The target was a rhodanese domain-containing protein from Coemansia, and the sequence used may be a single domain of it.

Target sequence: MLAENSLSLDQIREIEKTGTFNKLKVTLLDVRTSEEVKGGRIEKAVNVPVGELEQDLALAPDLFKKKYGFNLPTHDSKTEALLVYCKSGMRTRRAIDILSKREYKNNLYAYFGGWDEYSNPNTN

Starting minibinder sequence: MTREEIRRDIERFMRDFRKELPPEIRAEFKRRYRGSPLFKEVVFEYYRSSPDKEGDFKLLDRILQ

This is the structural model for those sequences.
């Protein structure tokens, strides 16, 4: 993941309002633990903890949906984008590397500011 | 600071953190990480170039909790 695919807080807030980025429908993916997500998350974000992500991306789509209640955009989608965040950026970096091995590239975005920035926007 | 100076600082941080994790040194690392987009960028470059990506990931994730 290169810096050009990294989003700012302002872009995240716009995505919350519109559900889209660059005309693509955005799925926000929170890769923190389920316990952390109970303390708050970006509105409409779905959760797959990073420790489960690599294994669970190998599931057939119907099994993934049975486990999580949703499916992720495919890597070759021309209408949907996947946008990953975590608390402070390291788990997001890991998740992007995992997703890149699954050929995600042009529809893959990151919010490295993460929950720390989103929940406390006046903090460095 | 230049990218090269930041890279050297990160190398020193990581060598120290592999030995022990003093709270005040950890707090300084977190402050620079959160407060400087360039510092964050060089941390990611350090991680991606690591010969032990798994070990460095676990350590960095722990430091930034």
């Amino acid at each position: 993941m290169l810096a050009e695919n990294s989003l700012s807080l302002d872009q995240i807030r716009e995505i919350e309002k519109t559900g889209t980025f660059n005309k693509l429908k955005v799925t926000l993916l929170d890769v923190r633990t389920s316990e952390e997500v109970k303390g708050g998350r970006i509105e409409k974000a779905v959760n797959v903890p990073v420790g489960e992500l690599e294994q669970d991306l190998a599931l057939a789509p119907d099994l993934f949906k049975k486990k999580y209640g949703f499916n992720l955009p495919t890597h070759d989608s021309k209408t949907e984008a996947l946008l990953v965040y975590c608390k402070s950026g390291m788990r997001t970096r890991r998740a992007i590397d995992i997703l890149s091995k699954r050929e995600y590239k042009n529809n893959l975005y990151a919010y490295f500011g993460g929950w720390d920035e989103y929940s406390n926007p006046n903090t460095n | 600071m230049t990218r090269e100076e930041i890279r050297r600082d990160i190398e020193r941080f990581m060598r120290d953190f592999r030995k022990e994790l003093p709270p005040e040194i950890r707090a300084e690392f977190k402050r620079r990480y959160r407060g400087s987009p360039l510092f964050k960028e060089v941390v990611f470059e350090y991680y991606r170039s690591s010969p032990d990506k798994e070990g460095d990931f676990k350590l960095l994730d722990r430091i930034l909790q």

All structures and outcomes below were computed rather than measured, so each statement about binding is a prediction from a modelled interface.

## Round 1: E45D/Q65Y

Binder Glu45, in helix 3, had no stable contact with the target, while the terminal Gln65 grazed target Glu36, Lys87 and Arg91. Following E45D/Q65Y, the binder was predicted to bind more tightly, and it became the parent sequence. Asp45 remained out of contact, but Tyr65 packed against target Lys87. An aromatic ring suits the aliphatic stem of a lysine, although neither mutation was tested alone.

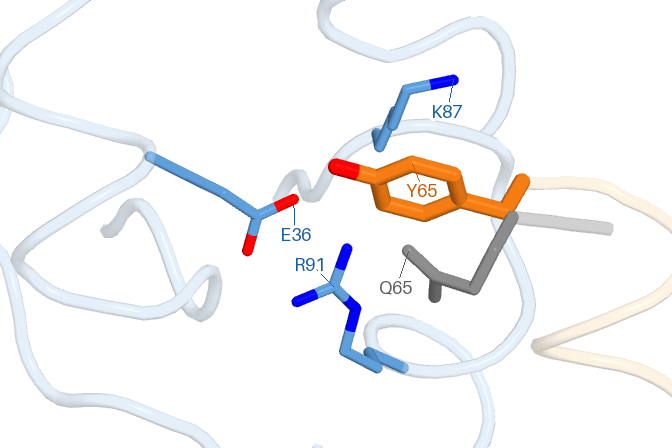
Q65Y with target Glu36, Lys87 and Arg91, showing the old side chain in gray, the new one in orange and target residues in blue. The close-ups each come from a single predicted structure, whose polar contacts are dashed; the discussion ignores those that don't recur across predictions.

## Round 2: E41Q/R48L/K58L/Y65Q

Binder Glu41 and Lys58 lacked lasting contacts, and Tyr65 lay against target Lys87. Arg48, in helix 3, formed salt bridges with target Glu4 and Asp97 but also pressed against the like-charged Arg93. The predicted verdict on these mutations was favorable, and all four were carried forward.

Leu48 still packed against Arg93, while Gln41, Leu58 and the restored Gln65 made no persistent contact. New hydrogen bonds reached the target backbone, from binder Tyr33 to Met90 and from binder Lys40 to Ser88 and Phe112. These bonds and the relief of charge repulsion may have helped, but no single mutation could be credited.

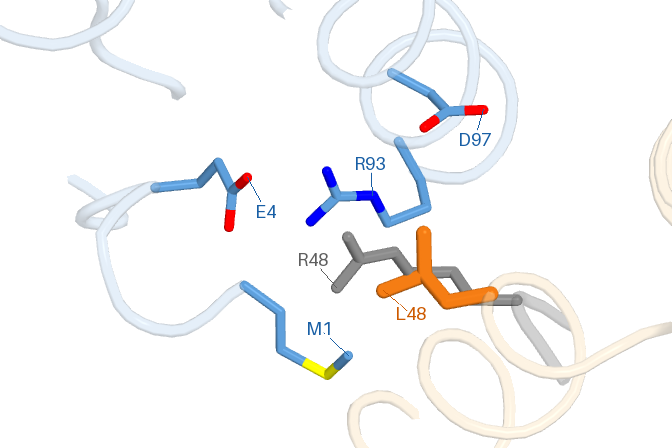
R48L with target Met1, Glu4, Arg93 and Asp97.

## Round 3: Q41E/L58K

These mutations restored the original charges at binder positions 41 and 58, neither of which engaged the target. Predicted affinity turned out far lower. Both residues stayed out of contact, and binder Asp61 gained packing against target Met90, but binder Tyr33 lost its packing on Ser88 and its hydrogen bonds to the Ser88 and Met90 backbone. At least one of the two positions apparently mattered indirectly, perhaps by influencing how the helices sat.

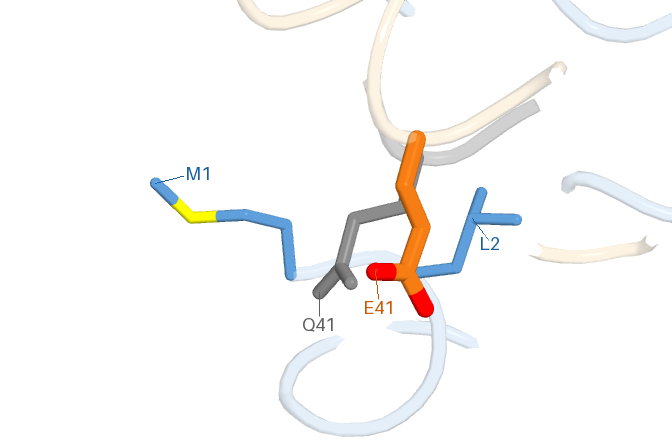
Q41E with target Met1 and Leu2.

## Round 4: Y33D/F44L

Binder Tyr33, in helix 2, packed on target Ser88 and hydrogen-bonded to the backbone there and at Met90. Phe44, in helix 3, lay against target Gly89, Met90, Arg93 and Phe112. In short, far worse binding was predicted, and no reliable pose emerged. Aspartate probably lacked the reach of tyrosine, and leucine the broad face of phenylalanine, though their effects could not be separated.

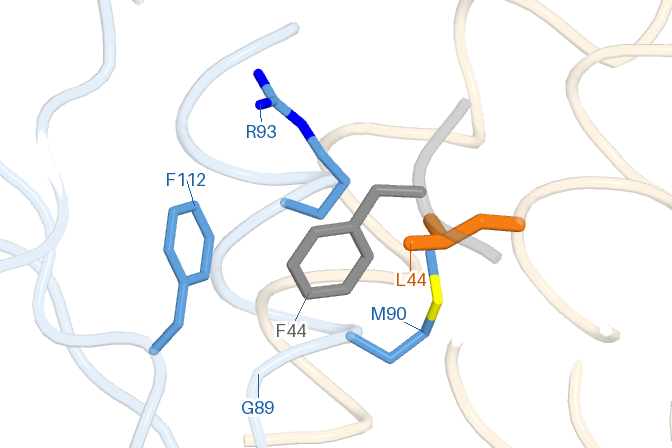
F44L, overlaid on the parent pose, with target Gly89, Met90, Arg93 and Phe112.

## Round 5: E54F

Binder Glu54, in helix 4, only brushed target Arg94. With E54F, the binder was expected to bind far more loosely, and it could not be placed with confidence. So light a contact hardly explained the loss, but a negative charge may be useful near this arginine-rich surface even without a stable salt bridge.

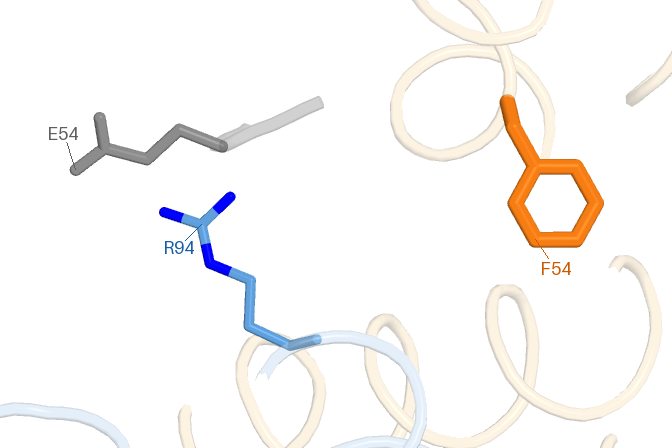
E54F, overlaid on the parent pose, with target Arg94.

## Round 6: P22R

Binder Pro22 lay in a loop away from the target. The computed effect of P22R was to weaken binding greatly, leaving the pose uncertain. Contacts offered no explanation, although proline restricts the backbone and may have helped to hold the binder's fold.

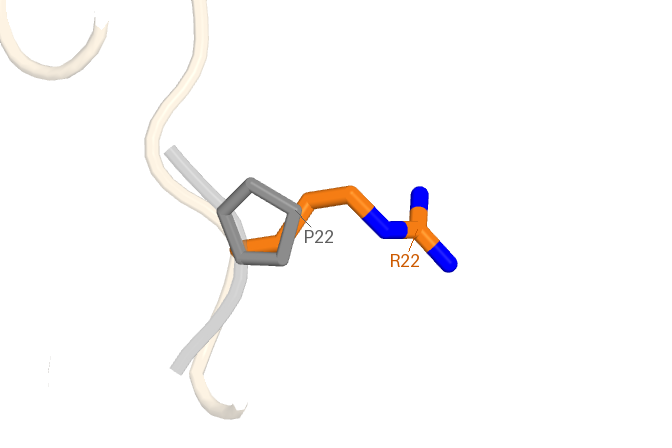
P22R, overlaid on the parent pose, with no target residue near enough to draw.

## Round 7: G35T

Binder Gly35, in helix 2, had no regular contact with the target. Following G35T, tighter binding was predicted, and the mutation entered the parent sequence. Thr35 did not engage the target either, so the benefit was presumably indirect. Replacing a flexible glycine may have steadied the segment carrying binder Tyr33.

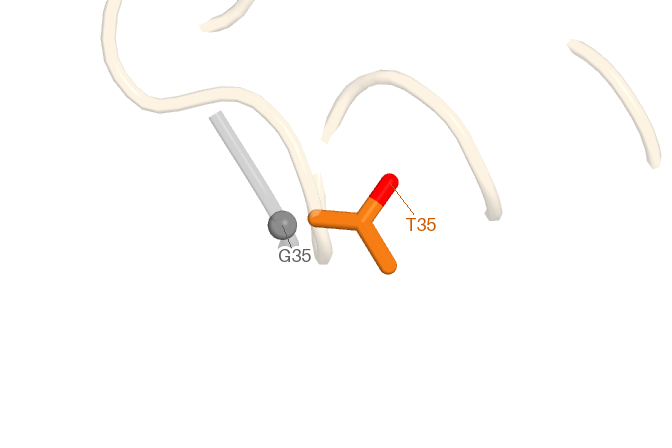
G35T, with no target residue near enough to draw.

## Round 8: K40A/F57Y

Binder Lys40, in helix 3, hydrogen-bonded to the backbone of target Ser88 and Phe112. Phe57, in helix 4, nestled against target Val50, Met90, Arg91 and Arg94. The predicted verdict was strongly unfavorable, and no dependable pose was found. Alanine could not supply the lysine's hydrogen bonds, and the tyrosine hydroxyl may have fitted poorly in a site of close nonpolar packing.

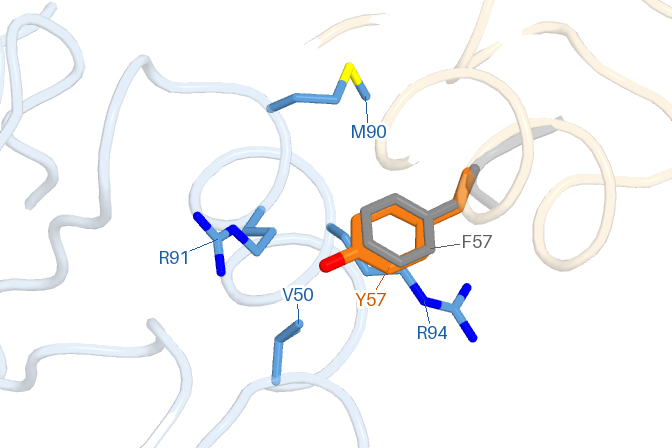
F57Y, overlaid on the parent pose, with target Val50, Met90, Arg91 and Arg94.

## Round 9: L48P/F57Y

Binder Leu48 rested on target Arg93, and Phe57 on Val50, Met90, Arg91 and Arg94. Modelled affinity turned out much lower. Pro48 scarcely reached Arg93, and Tyr57 retained only Met90 and Arg94. Binder Gln41 and Phe44 gained packing on target Ala3, as did Asp61 on Met90, but Lys40 lost both backbone hydrogen bonds and Tyr33 lost its bond to Met90. Proline may have distorted helix 3, with the altered ring at position 57 possibly adding to the shift.

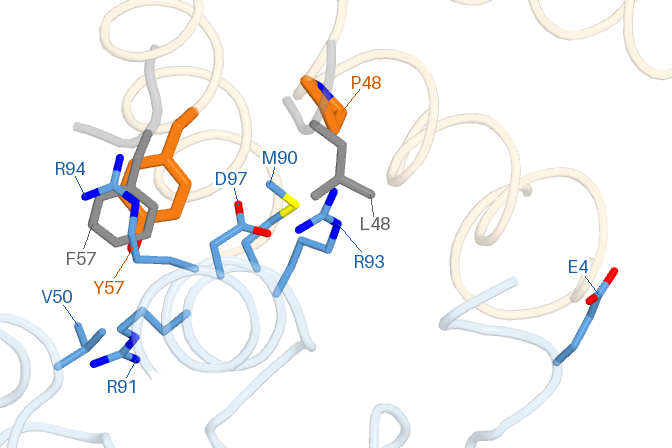
L48P/F57Y with target Glu4, Val50, Met90, Arg91, Arg93, Arg94 and Asp97.

## Round 10: E54D

Binder Glu54, at the fringe of target Arg94, was shortened without altering its charge. In brief, little or no change in binding was predicted, and the parent sequence was retained. Asp54 formed a salt bridge with Arg94, while binder Tyr47 lost its hydrogen bond to target Asp97. The two changes may have offset each other, and either acid appeared acceptable here.

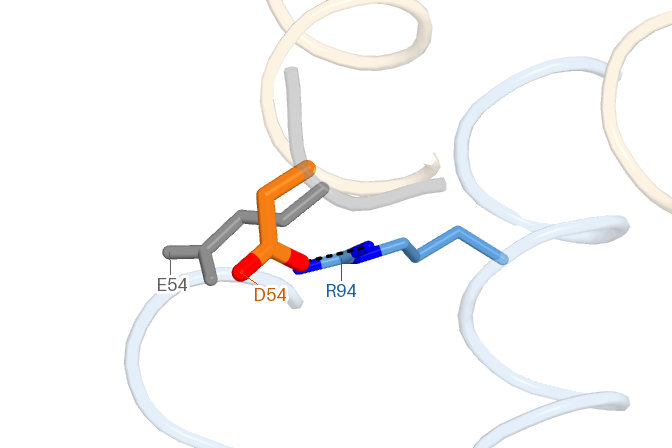
E54D with target Arg94.

## Round 11: Y47F

Binder Tyr47, in helix 3, packed against target Met90, Arg93 and Arg94 and hydrogen-bonded to Arg94 and Asp97. With Y47F, the binder was predicted to bind far more loosely. Phe47 preserved the packing but made neither hydrogen bond. Because only the hydroxyl was removed, this comparison pointed to its polar contacts as an important anchor.

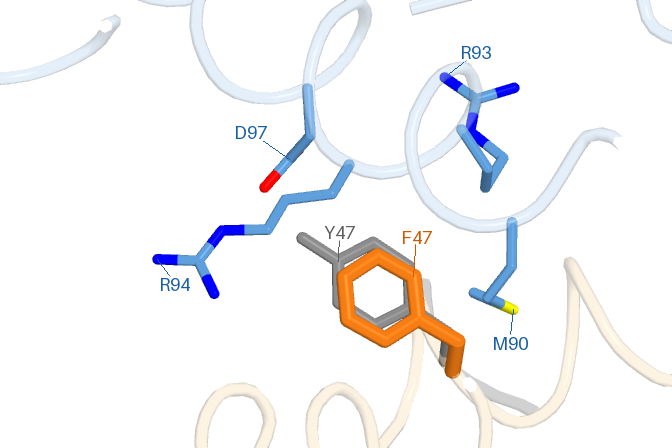
Y47F with target Met90, Arg93, Arg94 and Asp97.

## Round 12: F44L/Y47F/E54R/L60I

Binder Phe44, Tyr47 and Leu60 all packed around target Met90, with Tyr47 also bonding to Arg94 and Asp97, while Glu54 skirted Arg94. Together, the mutations were computed to weaken binding severely, and no credible pose remained. Y47F had been costly alone, so the others could not be judged individually, although an arginine at position 54 might be repelled by target Arg94.

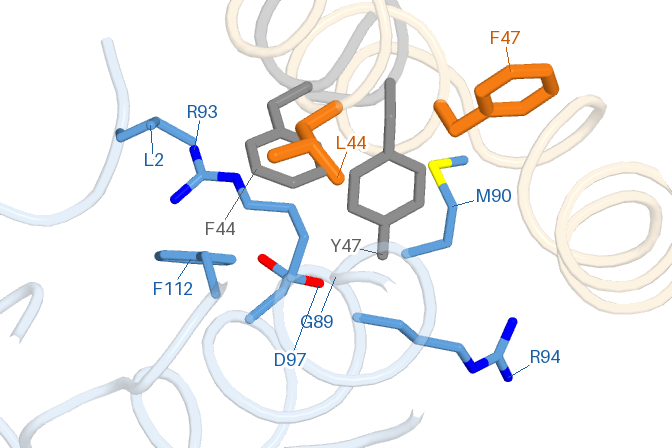
F44L/Y47F with target Leu2, Gly89, Met90, Arg93, Arg94, Asp97 and Phe112.

## Round 13: V43F/Y47F

Binder Val43 lightly touched target Met90, one helical turn from Tyr47 and its bonds to Arg94 and Asp97. Following V43F/Y47F, much weaker binding was predicted, without a trustworthy pose. The larger residue at position 43 did not compensate for the missing hydroxyl and may have crowded its neighbors.

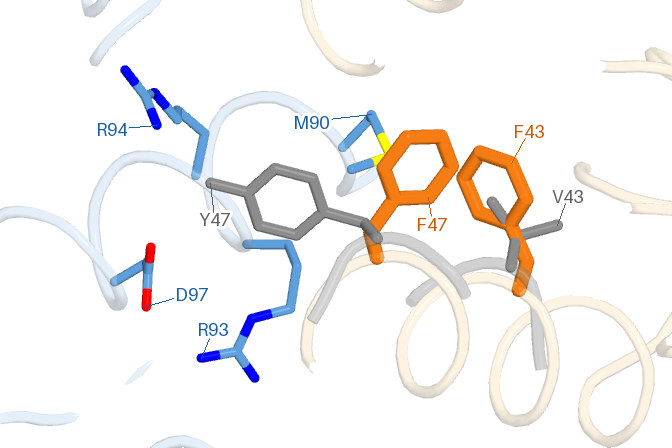
V43F/Y47F, overlaid on the parent pose, with target Met90, Arg93, Arg94 and Asp97.

## Round 14: K40L/D61I

Binder Lys40 bonded to the target backbone at Ser88 and Phe112, and Asp61, in helix 4, both packed against target Arg91 and formed a salt bridge with it. The modelled verdict was highly unfavorable, with the binder's placement unresolved. Neither hydrocarbon side chain could reproduce these polar interactions, and either loss may have been responsible.

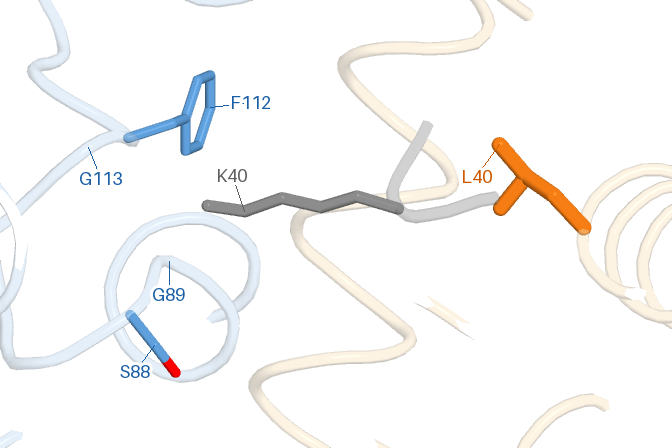
K40L, overlaid on the parent pose, with target Ser88, Gly89, Phe112 and Gly113.

## Round 15: E54Q/Q65D

Binder Glu54 made glancing contact with target Arg94, and Gln65 had no stable partner. Predicted affinity turned out lower. Gln54 no longer engaged the target, and Asp65 only grazed target Lys87. Binder Leu48 gained packing on Asp97, but the backbone hydrogen bonds from Tyr33 to Met90 and from Lys40 to Ser88 disappeared. The result was consistent with a preference for an acid at position 54, though Q65D could also have contributed.

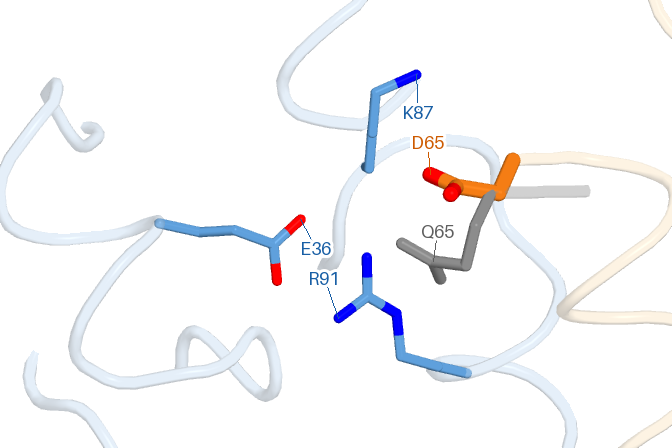
Q65D with target Glu36, Lys87 and Arg91.

## Round 16: V43T/Y47F

Binder Val43 sat at the margin of target Met90, and Tyr47 held Arg94 and Asp97 through its hydroxyl. The prediction, in short, was far worse binding, with no settled pose. Threonine resembles valine in size but is more polar, and any effect it had was confounded by the loss of the tyrosine hydroxyl.

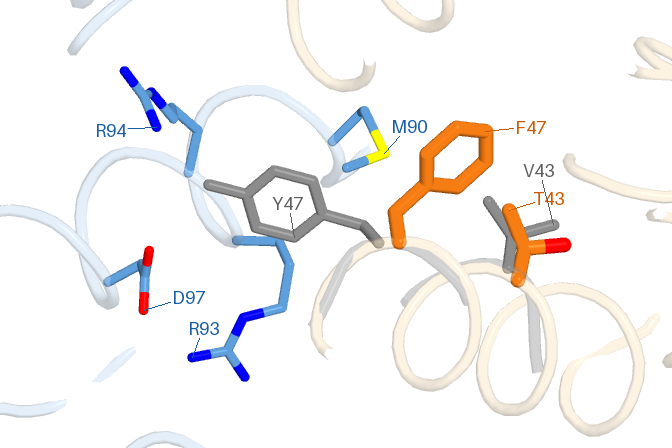
V43T/Y47F, overlaid on the parent pose, with target Met90, Arg93, Arg94 and Asp97.

## Round 17: K40F/K53R/F57L/Q65R

Binder Lys40 bonded to the target backbone, Lys53 formed a salt bridge with target Asp97, Phe57 packed against Val50, Met90, Arg91 and Arg94, and Gln65 was free. With these mutations, the binder was expected to bind much more loosely, and modelling gave no convincing pose. Arg53 conserved the charge, so the lost hydrogen bond donor at position 40 and the smaller side chain at 57 seemed likelier causes, though neither was isolated.

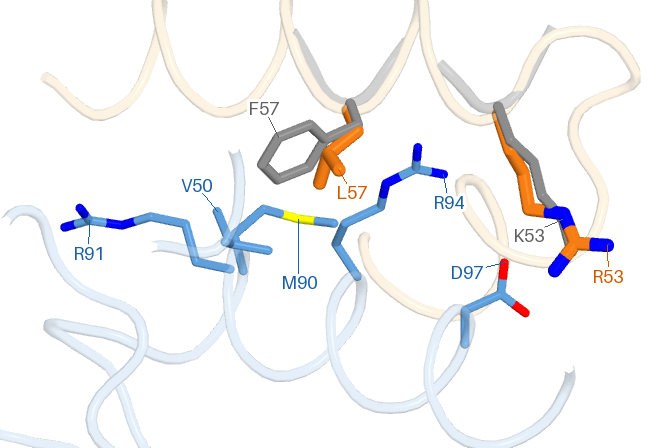
K53R/F57L, overlaid on the parent pose, with target Val50, Met90, Arg91, Arg94 and Asp97.

## Round 18: L21P

Binder Leu21 occupied a loop outside the interface. The predicted effect of L21P was to weaken binding. Pro21 also stayed clear of the target, yet binder Tyr47 lost its hydrogen bond to target Asp97. That bond had been lost without net cost in round 10, so a subtle change in the fold may also have been involved.

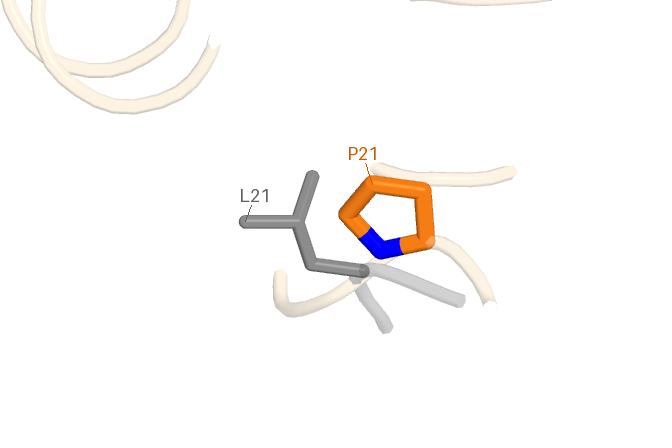
L21P, with the parent binder overlaid on the new pose and no target residue near enough to draw.

## The resulting design and the target's preferences

The best design came from round 7 and differed from the start by G35T/E41Q/E45D/R48L/K58L. It had a confidently modelled interface and was predicted to bind far better than the starting sequence.

Final sequence: MTREEIRRDIERFMRDFRKELPPEIRAEFKRRYRTSPLFKQVVFDYYLSSPDKEGDFLLLDRILQ

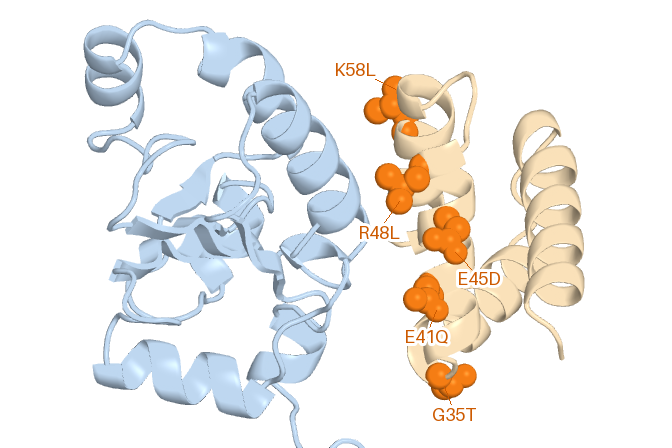
The final complex, with the target in pale blue, the binder in pale orange and the side chains that differ from the start as orange spheres.

The predictions favored a nonpolar cluster of binder Phe44, Tyr47, Phe57, Leu60 and Leu64 around target Met90, with the aromatic rings also lying against the neighboring arginines. Polar anchors surrounded it. Binder Tyr33 and Lys40 bonded to the target backbone, Lys53 paired with Asp97, and Asp61 paired with Arg91. The clearest requirements were the hydroxyl of Tyr47 and, apparently, an acid at position 54 near target Arg94. Leucine was accommodated at position 48, beside target Arg93.

Variants that shrank the aromatic residues, added a hydroxyl at position 57 or replaced Lys40 or Asp61 with nonpolar residues were all disfavored, although these mutations were tested only in combination. Beyond the interface, the predictions favored threonine at position 35, the pairing of Gln41 with Leu58, and leaving the loop residues Leu21 and Pro22 intact.